How does a small helical protein cover a surface where greasy leucines and aromatic rings sit among positively charged arginines and lysines? Burying the first group pays off, while taking water away from the second has a cost. That is the problem posed by this site on an RNA-directed DNA polymerase (reverse transcriptase)-related family protein from Rhynchospora pubera.

The target sequence, possibly a single domain: MLALAGKKATPFLFCWHLKVRPSVRLFLLLLFNNRLLTQQQLQRRHISPGSPCVLCSSQAFEDSLHLFFQCPFVNEVWNSIRLVLHAPPLVVSHSVGESLVSSFMALGSDARLRIWLAVTLWYVWTERNNVVFRRSPSSAAATVAKISQEALACLRWL

The starting minibinder, 82 residues long: MFKEFYEYHMKNGHPEIFAELLEEYKDDPEYQQMIRFEFEVLEKMYEEGKDDLSAEEMLEYAIERGNPVAVSFFKKKLEEEQ

Predicted structure:
Amino acid sequence: MLALAGKKATPFLFCWHLKVRPSVRLFLLLLFNNRLLTQQQLQRRHISPGSPCVLCSSQAFEDSLHLFFQCPFVNEVWNSIRLVLHAPPLVVSHSVGESLVSSFMALGSDARLRIWLAVTLWYVWTERNNVVFRRSPSSAAATVAKISQEALACLRWL
Amino acid sequence: MFKEFYEYHMKNGHPEIFAELLEEYKDDPEYQQMIRFEFEVLEKMYEEGKDDLSAEEMLEYAIERGNPVAVSFFKKKLEEEQ
């Protein structure tokens, strides 16, 4: 049985066992601890007034729970991948940390599916940054292609 | 992409994140040492302009930093890769 139930740091140890690049690992650490600098975190730190999510049309406030678990964009991207892989949908909870843990737990101990999910969340972040900083329109199909390329590269080392 | 991500979160966006995480895990010294090592690796990658380090490079750096938790972890990781 995973040690996730007894320790708040257990998802962090889980991330260290993933065969992903260090930037993806840092991303997951920040995401789990709700320190990824979304508009909500920038607002909390008085750097930004905050603004809505750029990846969907809902006008939902950009926090990590929305961006990575509730947003139609991430769910469209993951649905395209998970249906091919026979993986479950994202599990949404009351917090980003619980949602991250629950979604990885739903994959079981399958290291391949865990890599696919980790890379998926990372490329949702990079696509959000493309929209924000390069003002490119978002593309779920292009994001799936980038995820597939990197996830398959990671799997060579598994 | 790593350089921009690191600068945004660690140098330019909000440098206090590292200190906040170390404080959050102060009562769990094993995990705190892994967090400390992770940020040391990221700083090394940033300074050297690298996007990745191998498990062997991670072990060598953990030994250099005197981090026994990271040394043990990356020794095991390398054994699993054989």

Every structure and outcome here comes from computation, not from measurement. Each variant makes changes to the current lead, the best binder so far.

## Variant 1: F2S/M10K

Provided F2S/M10K is present, the binder's hold on the target is predicted to tighten. In helix 1, binder F2 rests against target S23, whereas S2 hydrogen-bonds to both S23 and R21 of the target. A small hydroxyl plausibly suits this polar spot. Binder position 10 makes no lasting contact either way, but its contribution cannot be separated out. Both changes carry forward.

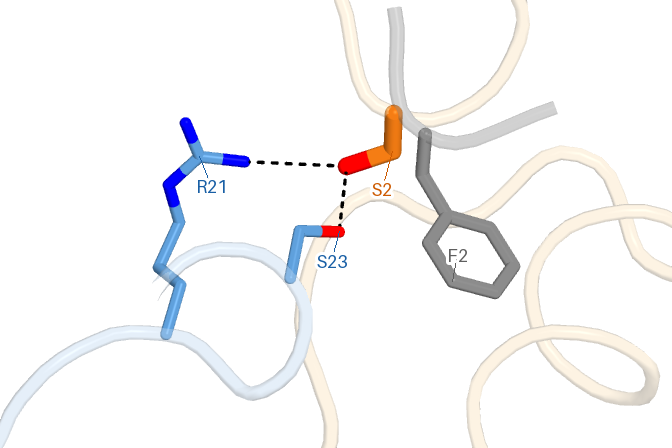
F2S beside target R21 and S23, with the old side chain gray, the new one orange and target residues blue. Throughout, dashed lines are the polar contacts of just the one model drawn; the discussion ignores those that don't recur across predictions.

## Variant 2: M58Q

Carrying M58Q, the binder is expected to attach more firmly. The helix 4 methionine only grazes target P22 and R25. Glutamine has similar reach but ends in an amide, which hydrogen-bonds to R25 and probably explains the gain. Binder E38 also settles against that arginine. M58Q joins the current lead.

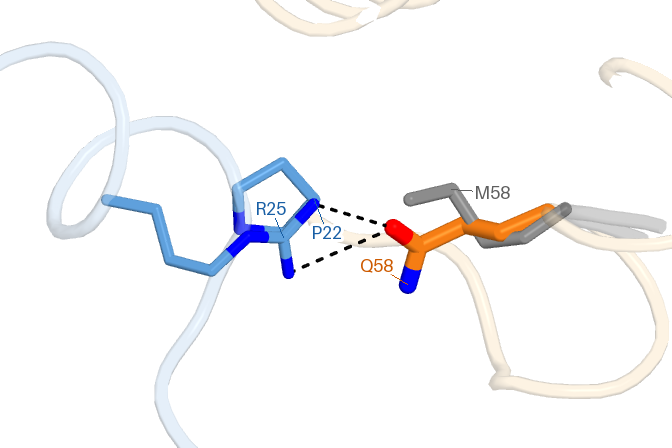
M58Q with target P22 and R25.

## Variant 3: E4K/F5W/E16W/L53F

Together, E4K/F5W/E16W/L53F sharply decreases predicted affinity. Binder F5 nestles among target L26, F27, W122 and W125, but W5 contacts target N129 instead, suggesting that the larger ring fits poorly. The binder also loses the salt bridges from E4 to target R134 and from E16 to target R45, so no single change can take the blame. None is kept.

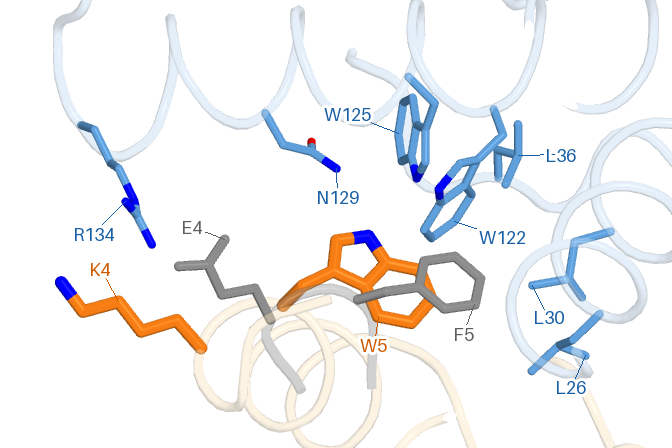
F5W and E4K, with target residues including L26, W122, W125, N129 and R134.

## Variant 4: E16L/I17T

With E16L/I17T present, the modelled hold loosens greatly. In helix 2, L16 still touches target R45 but cannot pair with its charge. Binder T17 gains a hydrogen bond to that arginine while giving up isoleucine's contact with target L37. Lost hydrophobic packing may be the cost, though the pair does not isolate it.

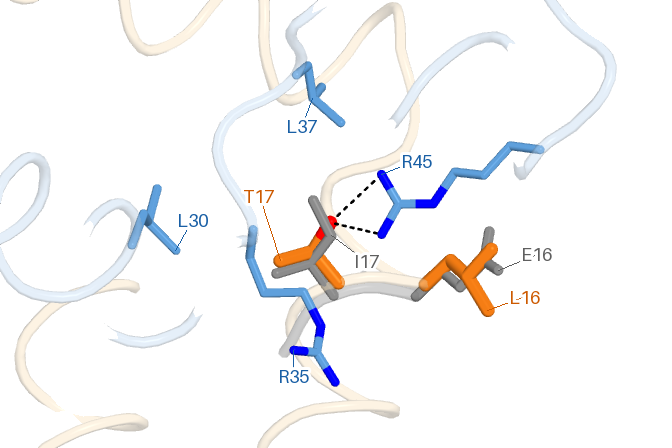
I17T and E16L near target L30, R35, L37 and R45.

## Variant 5: Y31E

Carrying Y31E, the binder is predicted to attach less firmly. The helix 3 tyrosine lies against target A9 and L13 and hydrogen-bonds to target N33. Glutamate trades these for contact with target F12. A carboxylate is probably a poorer cover for this largely nonpolar patch, and the current lead keeps its tyrosine.

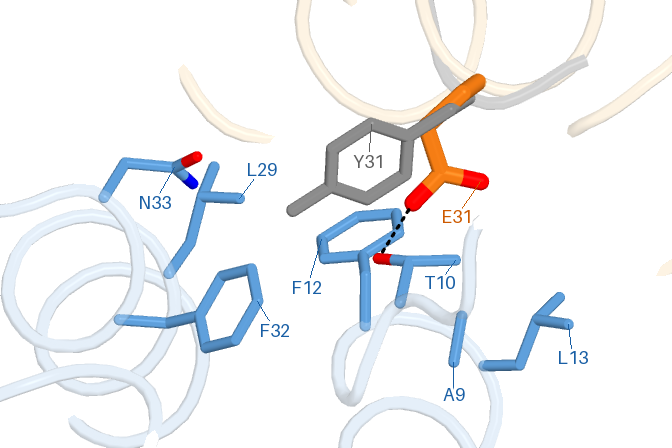
Y31E among target residues including A9, F12, L13 and N33.

## Variant 6: E4Y/N12M/D51E/Q58D

The E4Y/N12M/D51E/Q58D combination decreases computed affinity. Binder E51 and D58 form salt bridges with target R21 and R25, respectively, and M12 reaches target L37 and I47. Against that, Y4 forfeits the salt bridge to target R134, and binder I17 loses touch with target R45. The contacts do not reveal why the losses outweigh the gains.

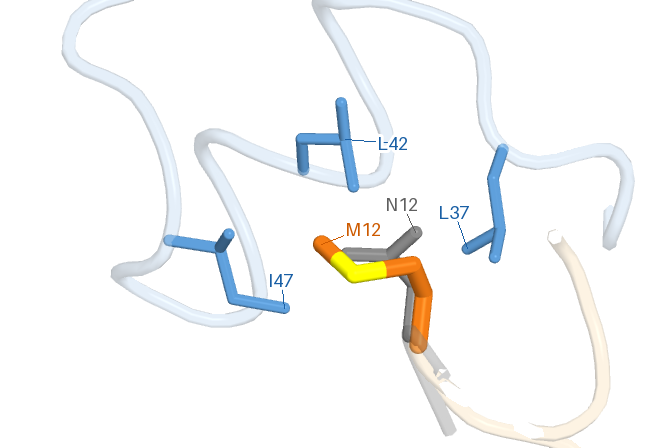
N12M with target L37, L42 and I47.

## Variant 7: Y31E/E38A/K77E/E81A

With Y31E/E38A/K77E/E81A in place, the predicted hold stays about the same. K77E turns a like-charge encounter with target R25 into a salt bridge, while E38A and E81A remove bridges to target R25 and K19. Since Y31E alone is unfavorable, the other changes together appear to compensate. The current lead stands.

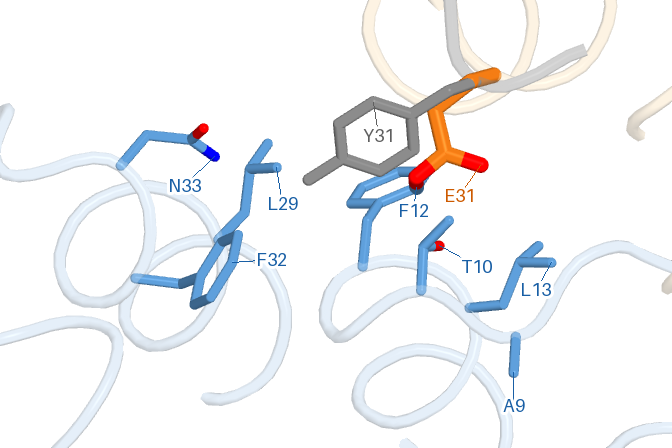
Y31E in this combination, near target A9, F12, L13 and N33.

## Variant 8: I17Y/E20G

Carrying I17Y/E20G, the binder is expected to attach far less firmly. In the current lead, I17 sits against target R35, L37 and R45, and binder E20 pairs with both arginines. The variant cannot be placed reliably on the target, so its contacts are unknown. Crowding by tyrosine, lost charge pairing and glycine's weak preference for helices are all possible causes.

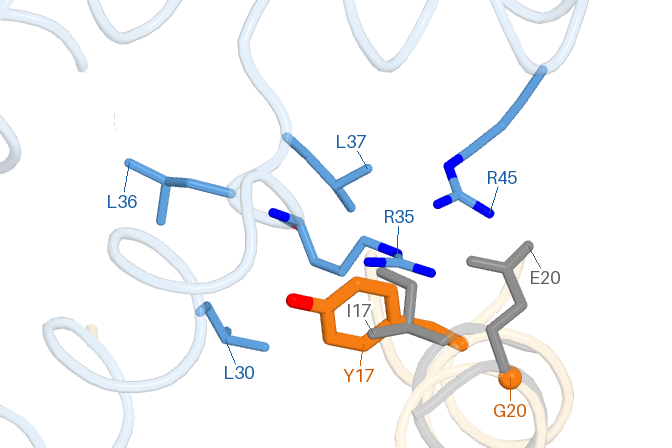
I17Y and E20G overlaid on the earlier design's pose, near target R35, L37 and R45.

## Variant 9: E38A

On its own, E38A leaves predicted affinity essentially unaltered. In helix 3, alanine keeps the contact with target W16 but gives up those with target L26 and R25, including a salt bridge. That bridge seems to add little overall, perhaps because pairing charges also means stripping away their water. The change is not adopted here.

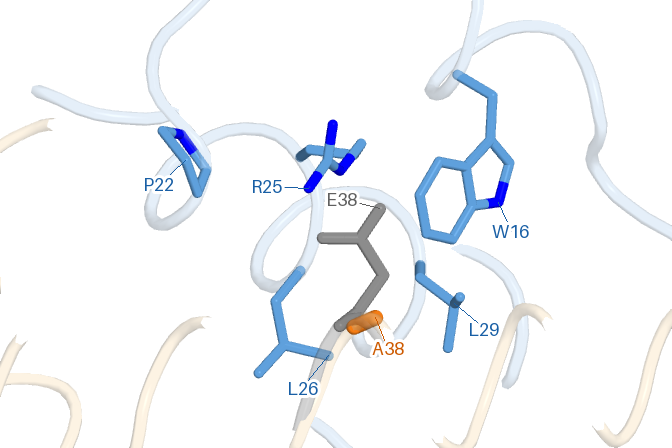
E38A with target residues including W16, R25 and L26.

## Variant 10: F5L/E16L/I17K/L53Q

Once F5L/E16L/I17K/L53Q is present, the computed hold loosens drastically, and no trustworthy bound arrangement emerges. F5L removes the binder's ring from beside target F27, W122 and W125, while I17K would put a positive charge near target R35 and R45. Either could hurt, but that is inference from the old contacts alone.

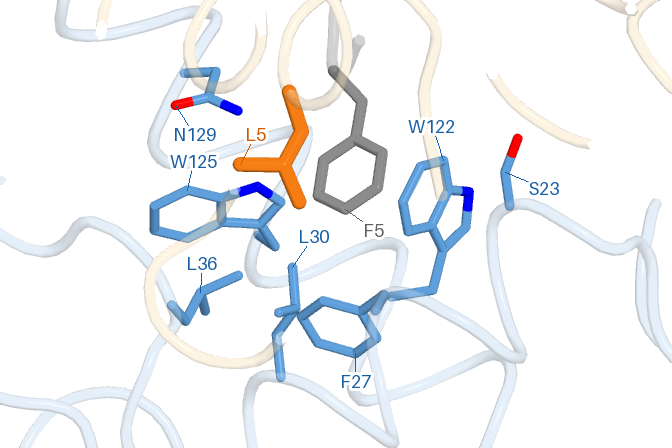
F5L overlaid on the earlier design's pose, near target F27, W122 and W125.

## Variant 11: H9L/N12Y/E38A/K77E

Carrying H9L/N12Y/E38A/K77E, the binder is predicted to attach more firmly. Binder L9 offers target L30 a nonpolar partner, though it drops histidine's contact with target L37. Binder Y12 keeps asparagine's contact with target L42 and extends to I47 nearby.

Across the interface, binder A38 stays on target W16, and K77E replaces a likely repulsion from target R25 with a salt bridge to target K19. Since E38A alone is neutral, the gain probably involves better packing or charge matching from the others. All four enter the current lead.

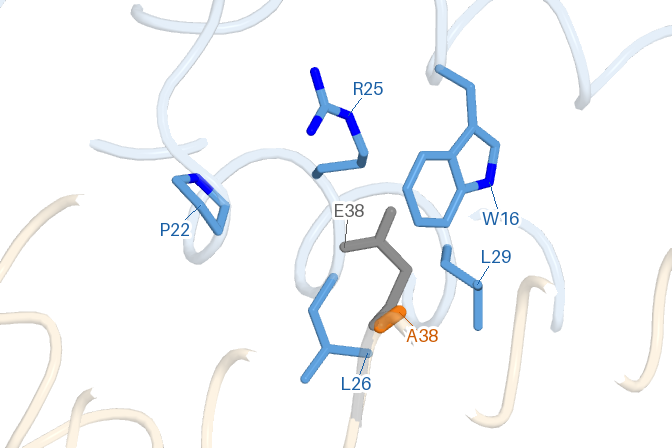
E38A in this combination, near target W16, P22, R25, L26 and L29.

## Variant 12: E81R

The E81R change makes little difference to modelled affinity. The helix 5 glutamate loses its salt bridge to target K19, and arginine merely brushes target W157. Binder E77 also pairs with that lysine, which may make E81 dispensable. The current lead is unchanged.

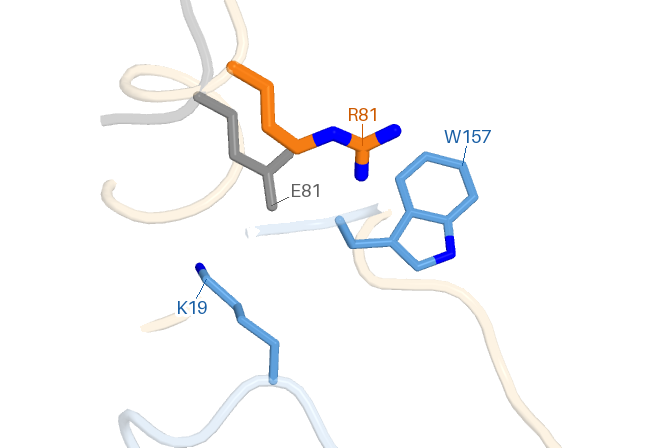
E81R with target K19 and W157.

## Variant 13: E16M

With E16M present, the binder's hold is expected to remain much the same. The salt bridge to target R45 gives way to a glancing contact, and binder I17 also leaves that arginine. This tolerance hints that the earlier variants altering position 16 suffer mainly from their other changes, although they place different residues there. E16M is not kept.

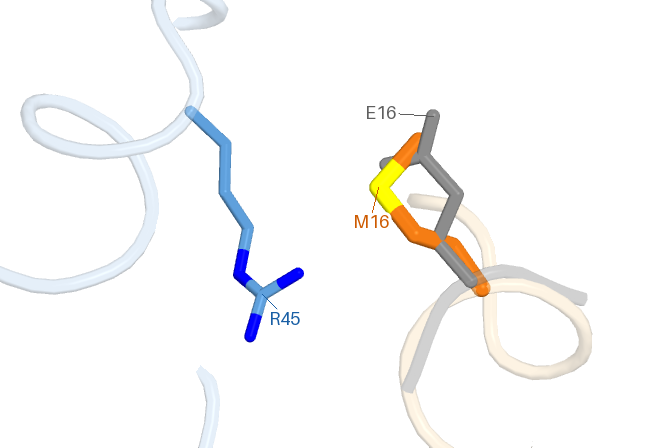
E16M beside target R45.

## Variant 14: Y8W/G13N/I17M/Y25W

Carrying Y8W/G13N/I17M/Y25W, the binder attaches far less firmly in the prediction. Binder W8 retains tyrosine's packing against target L37, W125 and F133 but loses its hydrogen bond to the L37 backbone. Binder M17 no longer touches target R45, and G13N leaves no stable contact. Binder W25 spreads onto target K7, A9 and F32, yet the wider footprint does not rescue the set. Which change costs most is unresolved.

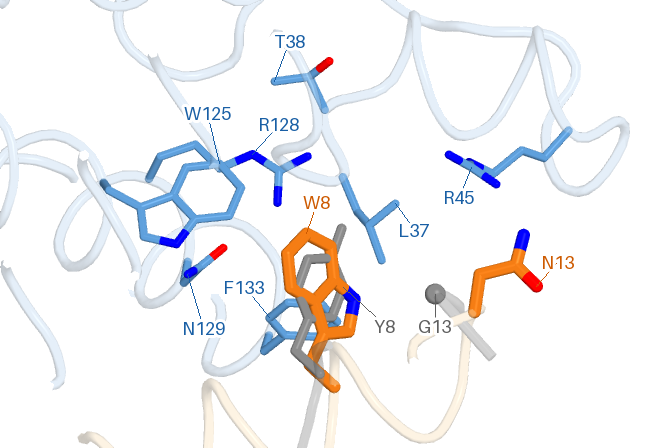
Y8W and G13N, with target residues including L37, W125 and F133.

## Variant 15: M34A

The M34A change barely alters predicted affinity. In helix 3, methionine leans on target W16, while alanine touches target F12. Binder A38, F73 and F74 also cover the tryptophan, which may be why the long side chain can be spared. The current lead stays.

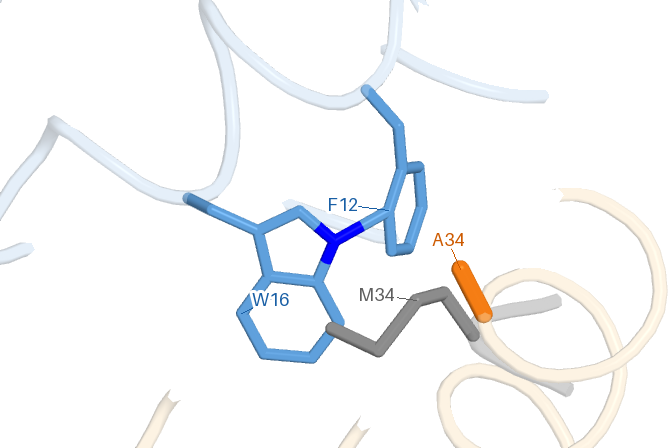
M34A with target F12 and W16.

## Variant 16: I35A/D51L

With I35A/D51L in place, the predicted hold loosens greatly, and the binder has no dependable position on the target. Beforehand, binder I35 only skims target L29, and the loop residue D51 hydrogen-bonds through its backbone to target R21. These modest contacts do not explain so large a drop; the changes might disturb the binder's own fold.

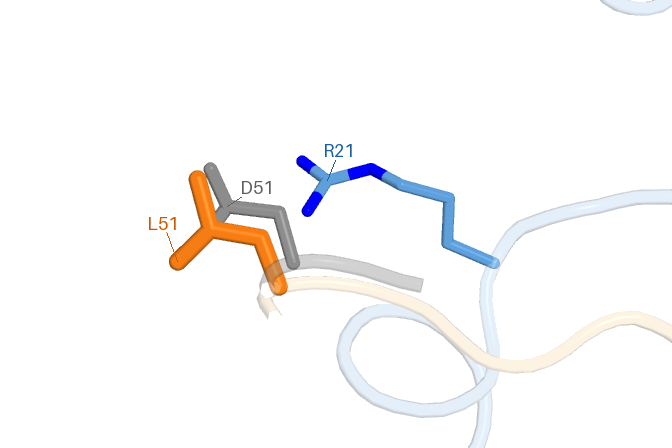
D51L overlaid on the earlier design's pose, beside target R21.

## The resulting design

The best design is variant 11, which carries F2S/H9L/M10K/N12Y/E38A/M58Q/K77E relative to the start. Its interface is modelled with confidence, and it is predicted to bind far better than the starting binder.

Its sequence: MSKEFYEYLKKYGHPEIFAELLEEYKDDPEYQQMIRFAFEVLEKMYEEGKDDLSAEEQLEYAIERGNPVAVSFFKKELEEEQ

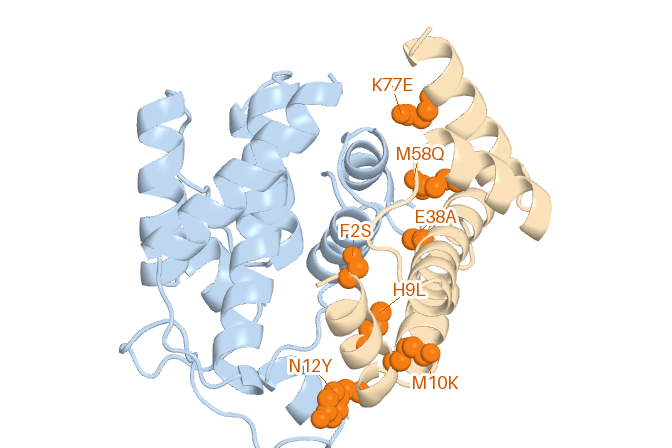
The final complex, with the target pale blue, the binder pale orange and side chains that differ from the start as orange spheres.

## What this target wants

The predictions favor a closely fitted nonpolar center. Binder F5 sits among target L26, F27, W122 and W125, while binder Y8 combines ring packing with a hydrogen bond to the target L37 backbone. Binder I17 supplies a branched hydrophobe beside that same leucine. The case for these three rests on contacts and combined changes, whereas a single change supports tyrosine over glutamate at binder position 31. Binder L9 and Y12 cover further hydrophobic surface.

Around that center, the predictions favor polar or acidic partners for the target's basic residues: binder S2 for target R21, binder E20 for target R35 and R45, and binder E77 for target K19. Glutamine at binder position 58 helps when introduced, although its hydrogen bond to target R25 is absent from the final model. Not every salt bridge matters, since those from binder E16, E38 and E81 can each go at little predicted cost.

The predictions argue against combinations that replace binder F5, Y8 or I17, put glycine at position 20, or pair I35A with D51L. Extra bulk and extra contacts are no guarantee of tighter predicted binding.